Tuning a nanobody against a Leptospira helix-turn-helix protein

The target is an AraC/XylS-type helix-turn-helix protein from Leptospira stimsonii, or possibly one domain of it: MISVRTAPGLIIIYFYIIEYNFPIFLQKEITENFTELEPGEYSDKTHLTGNSRNLLEGVNLDKIEENVNQFLTNREYLDEEIRLPDFSAYIGLSTHQASYYLNHYRKLSFSDFLNYHRLEEAKQLILSKKNLNLLEIAFECGFNSPSSFRRACLKFAEKTPKELRNQLIQEEPTLQKLELQTQS

The starting binder is a nanobody of 121 residues: QVQLVESGGGLVQAGGSLRLSCAASGFTYSDYEMHWYRQAPGKEREWVAAIDSDDGSTHYADSVKGRFTISRDNAKNTVYLQMNSLKPEDTAVYYCNVAILTSGRTLYDYWGQGTQVTVSA

Computed backbone of the complex, before any changes:
Amino acid sequence: MISVRTAPGLIIIYFYIIEYNFPIFLQKEITENFTELEPGEYSDKTHLTGNSRNLLEGVNLDKIEENVNQFLTNREYLDEEIRLPDFSAYIGLSTHQASYYLNHYRKLSFSDFLNYHRLEEAKQLILSKKNLNLLEIAFECGFNSPSSFRRACLKFAEKTPKELRNQLIQEEPTLQKLELQTQS
Amino acid sequence: QVQLVESGGGLVQAGGSLRLSCAASGFTYSDYEMHWYRQAPGKEREWVAAIDSDDGSTHYADSVKGRFTISRDNAKNTVYLQMNSLKPEDTAVYYCNVAILTSGRTLYDYWGQGTQVTVSA
């Protein structure tokens, strides 16, 4: 028996998380770029009448979301050599469909999708492996250079890696309290 | 106007050594990171080494640890890469990079034109 909160609750939570966690101007920019990217990316030379906004028409989105969740649960983003075609094959879409999915439903490019999850992993490692310096942490999370790690920290946390580490260490007692409350 | 000038590349036999230099000018920030990257023919550019302007800490890619040493002269904004025990696999164009966070919170990467290192078997 599956909880009534399994599928419809996940969709609602995802929608609220996207709306709540992204500022209006960021959402606006993503939406504008998404519209421009769709026509320019695929249809710039071939389509006069196509509905590029429905690249996932006829696709079982519940299955795609399941495959994406499997990708994340298996932490496939830690592979520094993973590329869009690999991700597309993993989730069962063409590269154009996978790009469309990421921009429409995740509001991220493929590179940003990977680096977002890599950064979330790095935040955990900062607290759990305090003997590692920031560059060692970055490489363990699939970043292939200090520059890519620094860009992700600035883009998604608005902090340098050093600032982010200092913030996380300073906030650690609060994070541990929340974790204990979740267990109880 | 940020300028990066690499020098010290050349042809060397395997087991040999080279010392690369990167002279940086045109910025007044004291808080920056200097990097060496390299790009072999037909491959993507890869990171080699870094030195932090703040605490002087150094970091290396696994492929060069123990063989390469990055250092700097803060007074001249010059970074050095001492490359020892060179292997044919080290053959590449070596690029200097500086990453600067400006007052507008914009991160700029600046690159030199590169210096060729060729290691013959």
């Amino acid at each position: 028996m599956i909880s009534v909160r399994t599928a419809p609750g996940l969709i609602i939570i995802y929608f609220y998380i996207i709306e709540y966690n992204f500022p209006i101007f960021l959402q606006k920019e993503i939406t504008e770029n998404f519209t421009e990217l769709e026509p320019g990316e695929y249809s710039d030379k071939t389509h006069l009448t196509g509905n590029s906004r429905n690249l996932l028409e006829g696709v079982n989105l519940d299955k795609i979301e399941e495959n994406v969740n499997q990708f994340l649960t298996n932490r496939e983003y830690l592979d520094e050599e993973i590329r869009l075609p690999d991700f597309s094959a993993y989730i069962g879409l063409s590269t154009h469909q996978a790009s469309y999915y990421l921009n429409h439903y995740r509001k991220l490019s493929f590179s940003d999708f990977l680096n977002y999850h890599r950064l979330e992993e790095a935040k955990q490692l900062i607290l759990s492996k305090k003997n590692l310096n920031l560059l060692e942490i970055a490489f363990e999370c699939g970043f292939n250079s200090p520059s890519s790690f620094r860009r992700a920290c600035l883009k998604f946390a608005e902090k340098t890696p050093k600032e982010l580490r200092n913030q996380l260490i300073q906030e650690e007692p609060t994070l541990q309290k929340l974790e204990l409350q979740t267990q109880s | 106007q940020v300028q990066l000038v690499e020098s010290g590349g050349g042809l060397v036999q395997a087991g040999g050594s080279l010392r690369l230099s990167c002279a940086a000018s045109g910025f007044t920030y004291s808080d920056y990171e200097m990097h060496w990257y390299r790009q072999a023919p037909g491959k993507e550019r890869e990171w080699v080494a870094a030195i932090d302007s703040d605490d002087g800490s150094t970091h290396y890619a696994d492929s060069v640890k123990g063989r390469f040493t990055i250092s700097r002269d803060n007074a001249k904004n010059t970074v050095y890469l001492q490359m020892n025990s060179l292997k044919p696999e080290d053959t590449a164009v070596y690029y200097c990079n500086v990453a600067i966070l400006t007052s507008g919170r914009t991160l700029y990467d600046y690159w030199g034109q590169g210096t060729q290192v060729t290691v013959s078997a």

Residues are numbered sequentially along each chain, not by an antibody scheme, so any number above 121 belongs to the target. The site is largely helical. It combines nonpolar side chains (Leu135, Phe139, Pro146, Leu154), basic ones (Arg150, Arg151, Lys162, Arg165) and polar ones such as Asn133 and Ser147. The nanobody meets it with all three CDR loops and some framework, including Trp47.

All structures and binding effects here are computed, and none has been measured. Each variant mutates the parent, meaning the best design so far, and is compared with it.

We begin with glycine in place of Leu107, a CDR3 residue that packs against the target's Arg150 and Leu154. The mutation seems to diminish predicted affinity, so the parent stays. No reliable pose emerges, probably because glycine has no side chain to cover that surface and also loosens the loop.

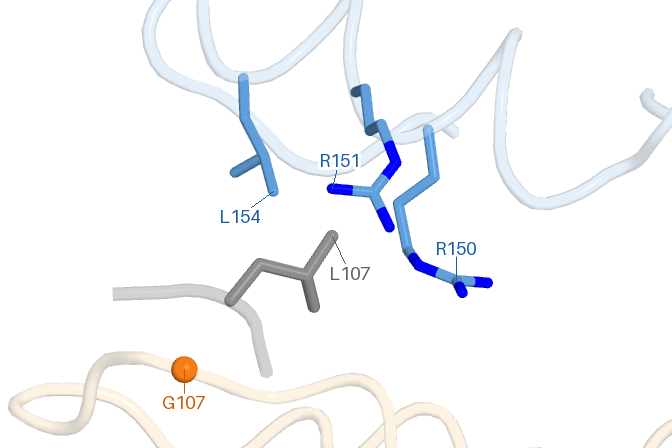
Glycine in place of Leu107 near the target's Arg150, Arg151 and Leu154, with the old side chain gray, the new residue orange and target residues blue. The close-ups each come from a single predicted structure, whose polar contacts are dashed; the text follows the consensus of the predictions, so the two can differ.

Next comes serine in place of Asp52, which forms a salt bridge from CDR2 to Lys162. The predicted effect on binding is unfavorable, and the variant is dropped. Its placement on the target is uncertain. Neutral serine cannot replace the charge pair, which may explain the loss.

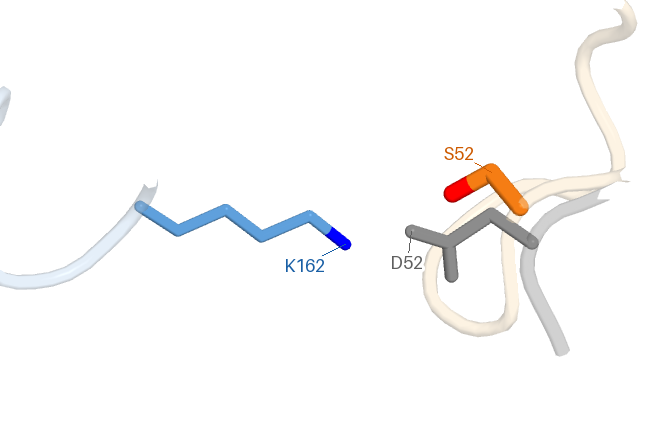
Serine in place of Asp52, with the target's Lys162.

In CDR3, asparagine goes in place of Ala99, which only grazes Arg150. Predicted affinity increases, and this variant becomes the parent. The pose shifts: Asn99 hydrogen bonds to Ser147 and Arg150 and rests against the arginine, as the binder's Glu33 now does too. The amide likely reaches polar partners that a methyl group cannot use.

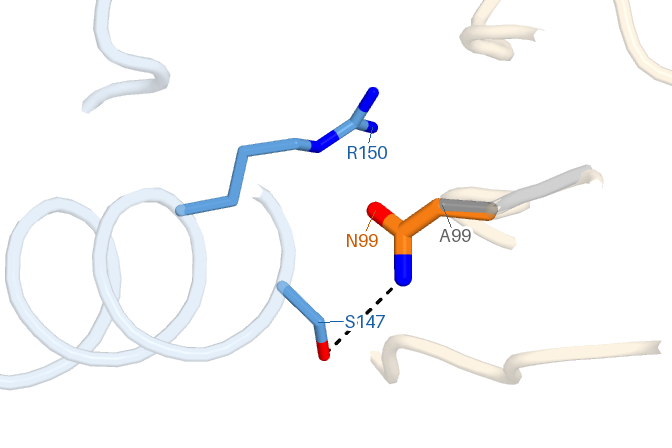
Asparagine in place of Ala99, with the target's Ser147 and Arg150.

Another variant has tryptophan in place of Asp54, a CDR2 residue that lies against Lys162 and pairs with its charge. This seems to weaken modelled binding and is set aside. There is no dependable pose, suggesting that in this parent the ring does not make up for the salt bridge.

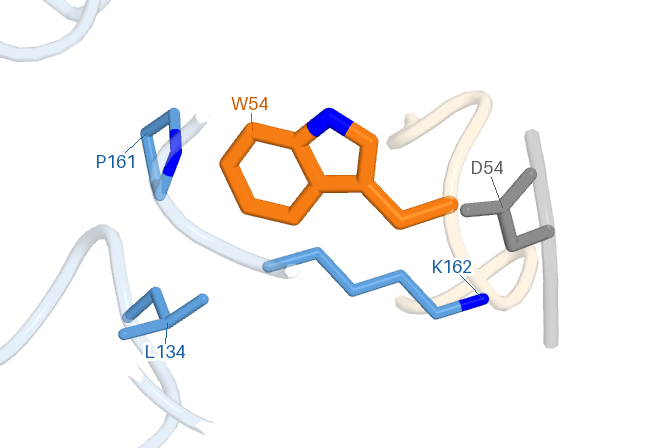
Tryptophan in place of Asp54, with the target's Leu134, Pro161 and Lys162.

Now consider asparagine in place of Asp109, in CDR3, which in this parent hydrogen bonds to Ser147. The computed effect is unfavorable, so the parent stands. No clear binding arrangement appears. An amide can still hydrogen bond, so the lost charge may be what matters in this setting.

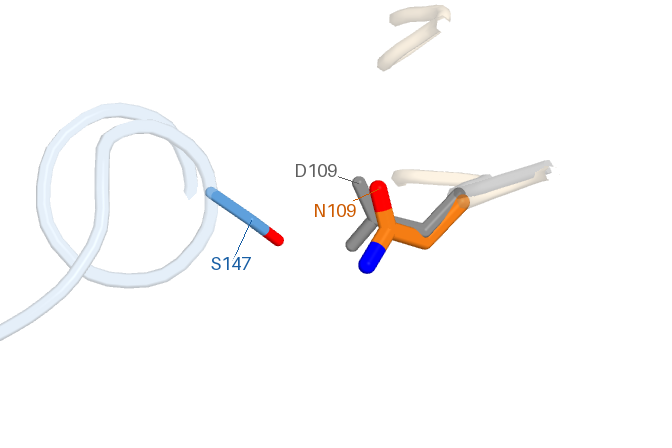
Asparagine in place of Asp109, with the target's Ser147.

The following variant combines leucine in place of Glu33, aspartate in place of Ser57 and, again, asparagine in place of Asp109. Glu33, in CDR1, packs and forms a salt bridge with Arg150, Ser57 in CDR2 has no lasting contact, and Asp109 bonds to Ser147. Predicted affinity rises, and all three carry forward.

In a shifted pose, Leu33 packs on Pro146 and Arg150, Asp57 lies against Asn133, and Asn109 hydrogen bonds to the target's Glu38. The binder also gains a His35 hydrogen bond to Ser147, an Asp55 salt bridge to Lys162 and a Thr58 backbone bond to Asn133. Leucine plausibly suits the proline ring and the arginine's carbon chain, but no one mutation can take the credit. Asn109, unfavorable alone, is at least tolerated in this company.

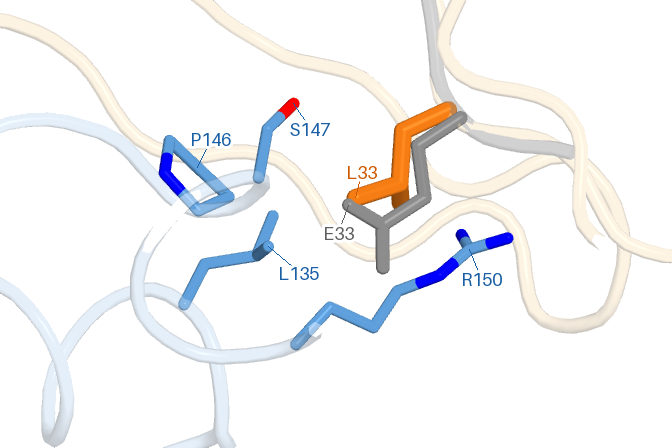
Leucine in place of Glu33, with the target's Leu135, Pro146, Ser147 and Arg150.

We return to CDR2 with tryptophan in place of Asp52, still paired with Lys162. This seems to diminish predicted affinity sharply and is not kept. The complex has no trustworthy pose. Like serine, tryptophan removes the charge, and its bulk may add crowding.

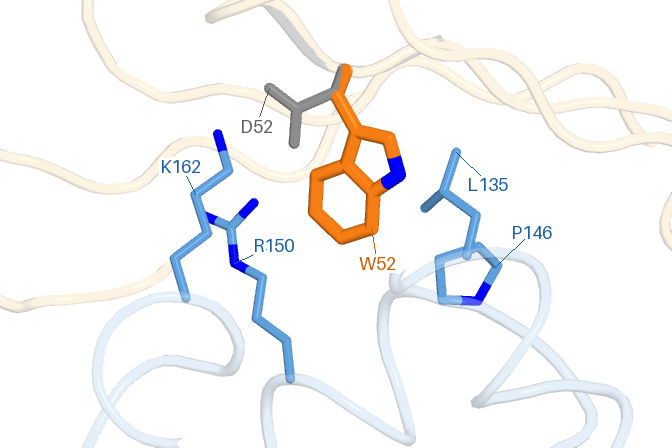
Tryptophan in place of Asp52, with the target's Leu135, Pro146, Arg150 and Lys162.

Next are asparagine in place of Asp54, tyrosine in place of His59 and leucine in place of Tyr110. Asp54 pairs with Lys162, His59 in CDR2 packs against Leu135, Glu136 and Phe139, and Tyr110 in CDR3 makes no consistent contact. The predicted effect is strongly unfavorable, and the parent remains. The binder finds no settled position. Either the lost charge or the larger ring at 59 could be responsible, but the three changes cannot be separated.

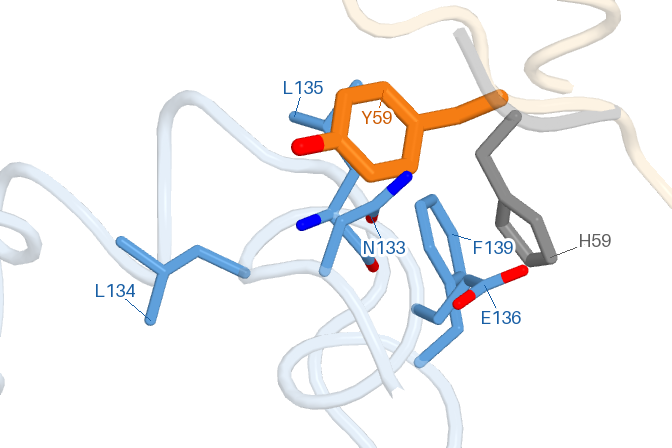
Tyrosine in place of His59, with the target's Asn133, Leu135, Glu136 and Phe139.

In CDR1, threonine goes in place of Asp31, which holds Arg150 through a salt bridge and a backbone hydrogen bond. Computed affinity falls steeply, so Asp31 stays. No reliable pose is found. Threonine keeps the backbone groups, which points to the carboxylate as the important part.

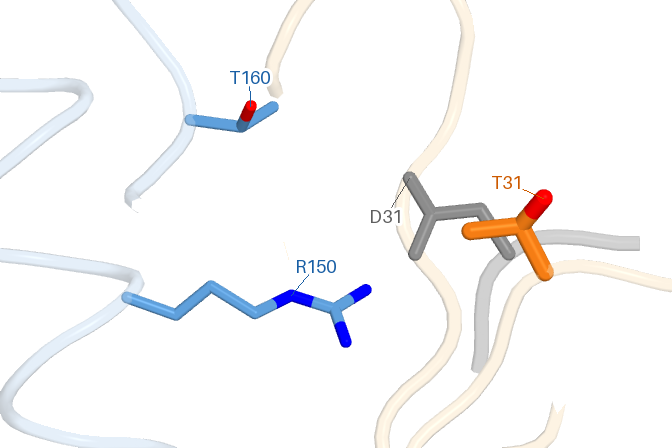
Threonine in place of Asp31, with the target's Arg150 and Thr160.

A CDR3 variant has glutamate in place of Asn99, proline in place of Gly104 and aspartate in place of Asn109. Asn99 touches Ser147 and bonds to Arg150, Gly104 has no regular partner, and Asn109 bonds to the target's Glu38. Together they seem to lower predicted affinity, and none is retained.

The pose moves. Glu99 hydrogen bonds to Ser147 and forms a salt bridge with Arg150, Asp109 pairs with Arg151, and Pro104 brushes Leu154, while the binder's His35 loses its bond to Ser147. These contacts do not readily explain the decline, but they show that added salt bridges need not improve a design.

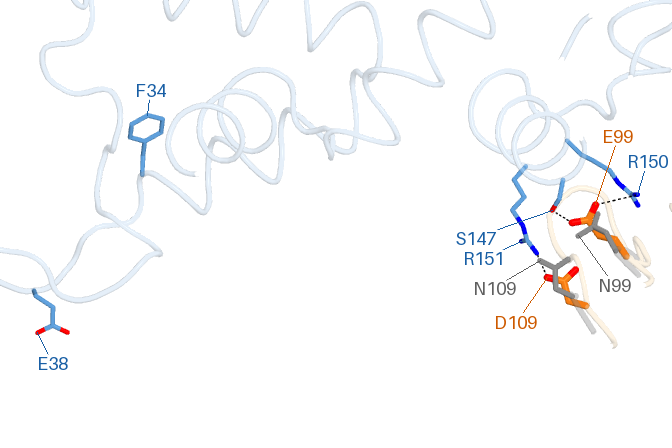
Glutamate in place of Asn99 and aspartate in place of Asn109, with the target's Glu38, Ser147, Arg150 and Arg151.

Tryptophan in place of Asp54 returns, now with glutamate in place of Tyr108. Asp54 pairs with Lys162, and Tyr108 in CDR3 rests on the target's Thr31. The predicted effect is favorable, making this the parent.

In the adjusted pose, Trp54 packs on Lys162 and Glu108 has no steady partner. The binder's Asp52 and Asp55 both let go of Lys162, and Asp55 pairs with Arg165 instead. A flat ring can suit lysine's carbon chain, but this tryptophan was unfavorable earlier, so the gain may depend on Glu108 or on the mutations adopted since.

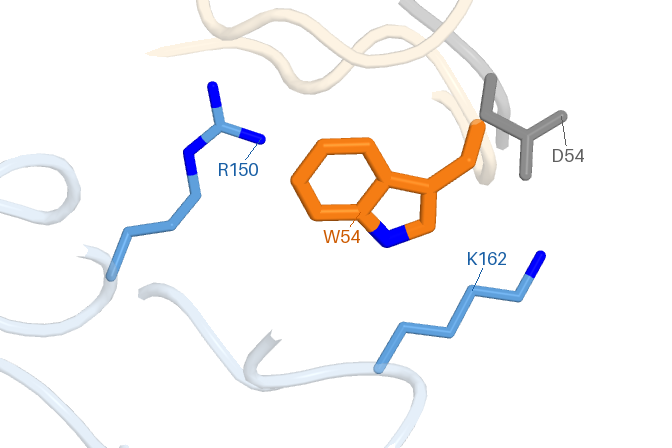
Tryptophan in place of Asp54, with the target's Arg150 and Lys162.

Next come proline in place of Tyr32, proline in place of Leu33 and serine in place of Thr58. Tyr32 skims Arg150, Leu33 packs on Pro146 and Arg150, and the Thr58 backbone bonds to Asn133. Predicted affinity drops greatly, and the set is discarded. No convincing pose remains. Adjacent prolines may distort CDR1, though the serine could also contribute.

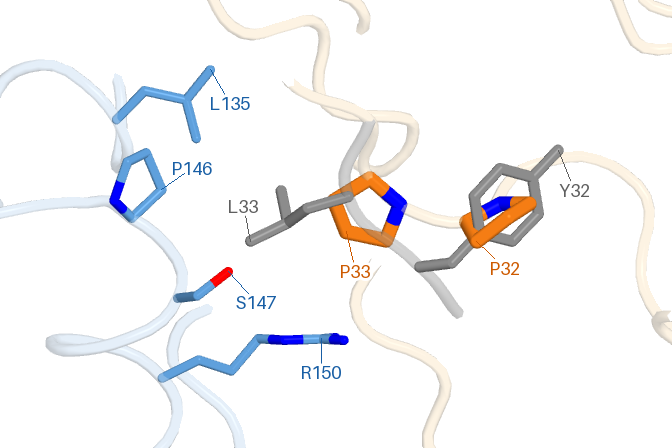
Prolines in place of Tyr32 and Leu33, with the target's Leu135, Pro146, Ser147 and Arg150.

Another set has phenylalanine in place of Trp54, threonine in place of Leu107 and proline in place of Asn109. Trp54 lies on Lys162, Leu107 packs against Arg150, Arg151 and Leu154, and Asn109 only just reaches Ser147. These seem to weaken modelled binding greatly, so the parent holds. The pose becomes uncertain, perhaps through reduced packing at 54 and 107 or a constrained CDR3 backbone.

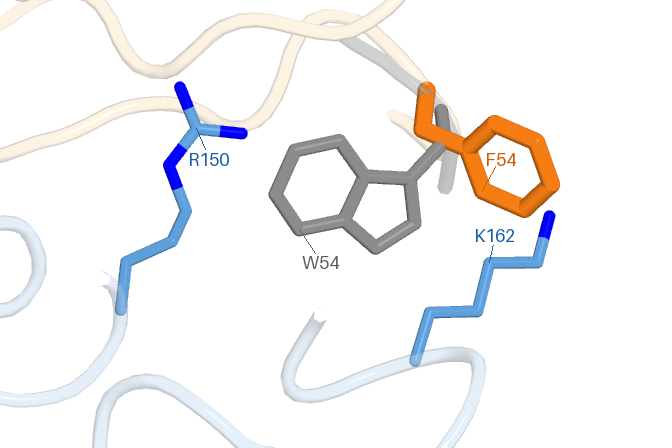
Phenylalanine in place of Trp54, with the target's Arg150 and Lys162.

Then comes a single mutation, lysine in place of Leu107, at that same patch of Arg150, Arg151 and Leu154. Its computed effect is strongly unfavorable, and leucine stays. No dependable pose appears. Lysine gives up the branched nonpolar shape and brings a positive charge near the arginines, which probably repel it.

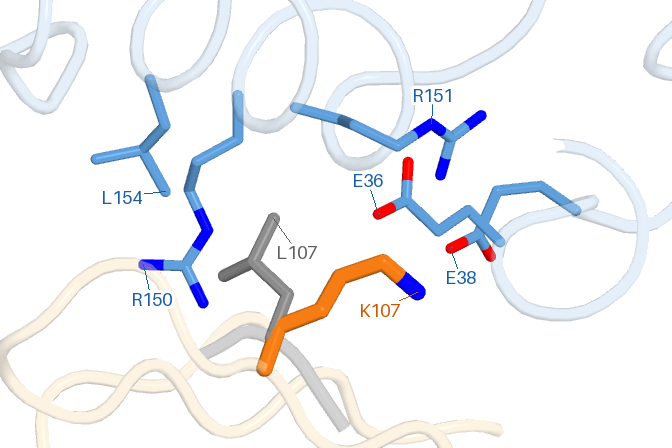
Lysine in place of Leu107, with the target's Arg150, Arg151 and Leu154.

Arginine in place of Leu107 offers that patch a flat group that can stack on other arginines. Predicted affinity decreases sharply, leaving the parent unchanged. Again the binder has no clear placement, suggesting that any stacking fails to offset the like charges and the loss of leucine's fit.

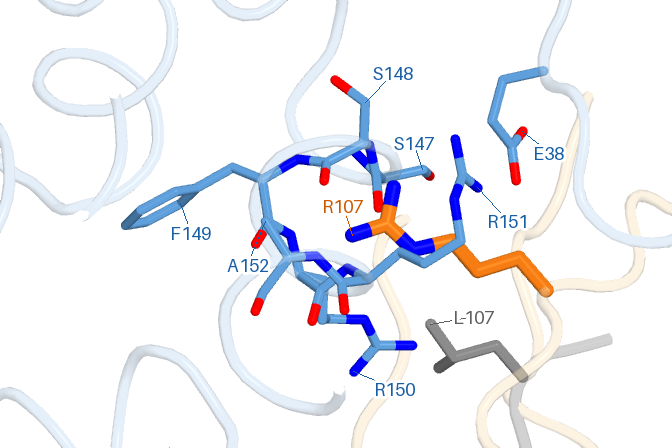
Arginine in place of Leu107, with the target's Ser147, Arg150 and Arg151.

Back in CDR1, glutamine goes in place of His35, which packs on Pro146 and hydrogen bonds to Ser147. This seems to enhance predicted affinity and is carried forward. Gln35 keeps the Ser147 bond without the proline contact. The binder's Trp54 now also packs on Arg150, while Asn99 no longer rests on Ser147. The flexible amide may let its neighbors settle better, though the contacts give no firm explanation.

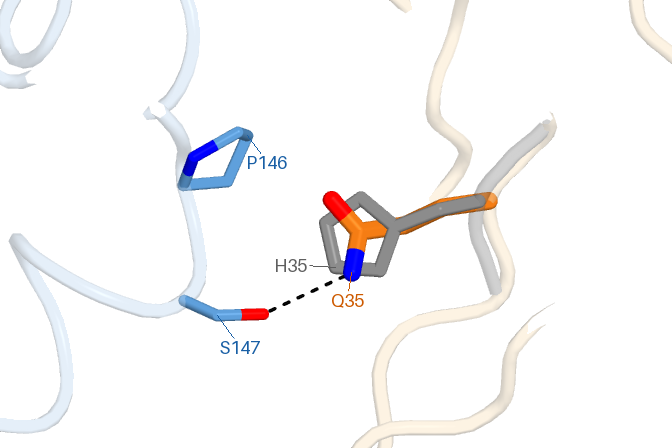
Glutamine in place of His35, with the target's Pro146 and Ser147.

Now take glycine in place of Asp31 with phenylalanine in place of Leu107. Asp31 pairs with Arg150, and Leu107 still covers Arg150, Arg151 and Leu154. The predicted effect is strongly unfavorable, and neither is adopted. There is no reliable pose. Losing Asp31 was costly before, so this says little about phenylalanine alone.

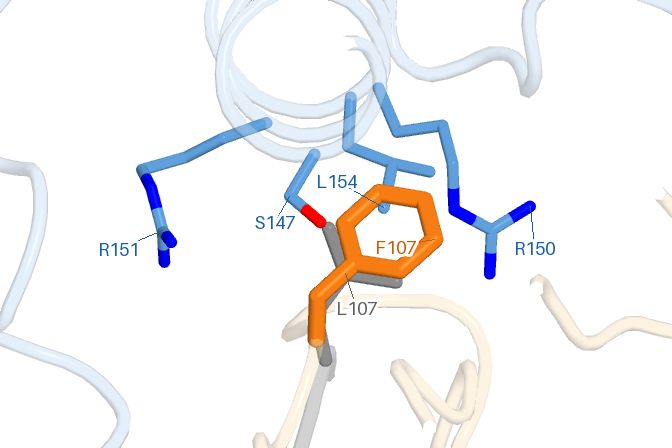
Phenylalanine in place of Leu107, with the target's Ser147, Arg150, Arg151 and Leu154.

The best design is therefore the variant that introduced Gln35, which also carries Leu33, Trp54, Asp57, Asn99, Glu108 and Asn109. It is predicted to bind far better than the starting nanobody, with a confidently modelled interface.

Its sequence is: QVQLVESGGGLVQAGGSLRLSCAASGFTYSDYLMQWYRQAPGKEREWVAAIDSWDGDTHYADSVKGRFTISRDNAKNTVYLQMNSLKPEDTAVYYCNVNILTSGRTLENYWGQGTQVTVSA

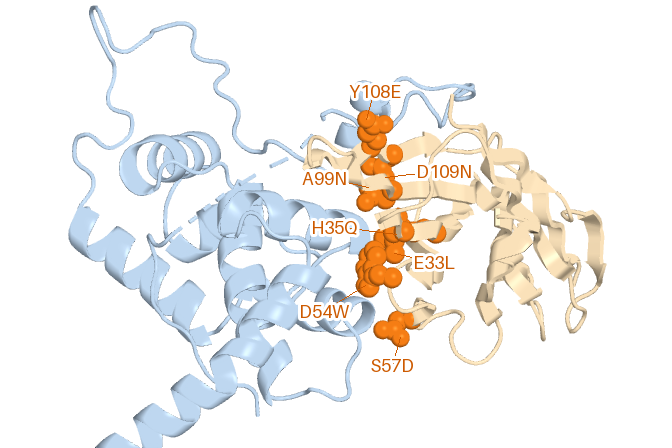
The final complex, with the target pale blue, the binder pale orange and side chains that differ from the start as orange spheres.

The predictions favor a binder that surrounds the target's Arg150 with mixed chemistry: an acid at binder position 31, a hydrogen-bonding amide at 99, and packing from Leu33, Trp54 and Leu107. Leu33 also covers Pro146, Trp54 lies along Lys162, and Leu107 extends to Arg151 and Leu154. Glutamine is preferred to histidine at 35, facing Ser147. The binder's Trp47 and His59 cover the patch around Phe139, Asp57 and the Thr58 backbone meet Asn133, and salt bridges join its Asp55 to Arg165 and its Arg105 to Glu163.

The predictions argue against removing the acid at 31, putting glycine or a positive charge at 107 and, less directly, placing prolines in CDR1. Asp52 is worth keeping, since both replacements fared poorly, although its salt bridge later disappears. Simply adding acids opposite the arginines is not reliably favored, and changes at 54 and 109 are best judged together with the rest of the design.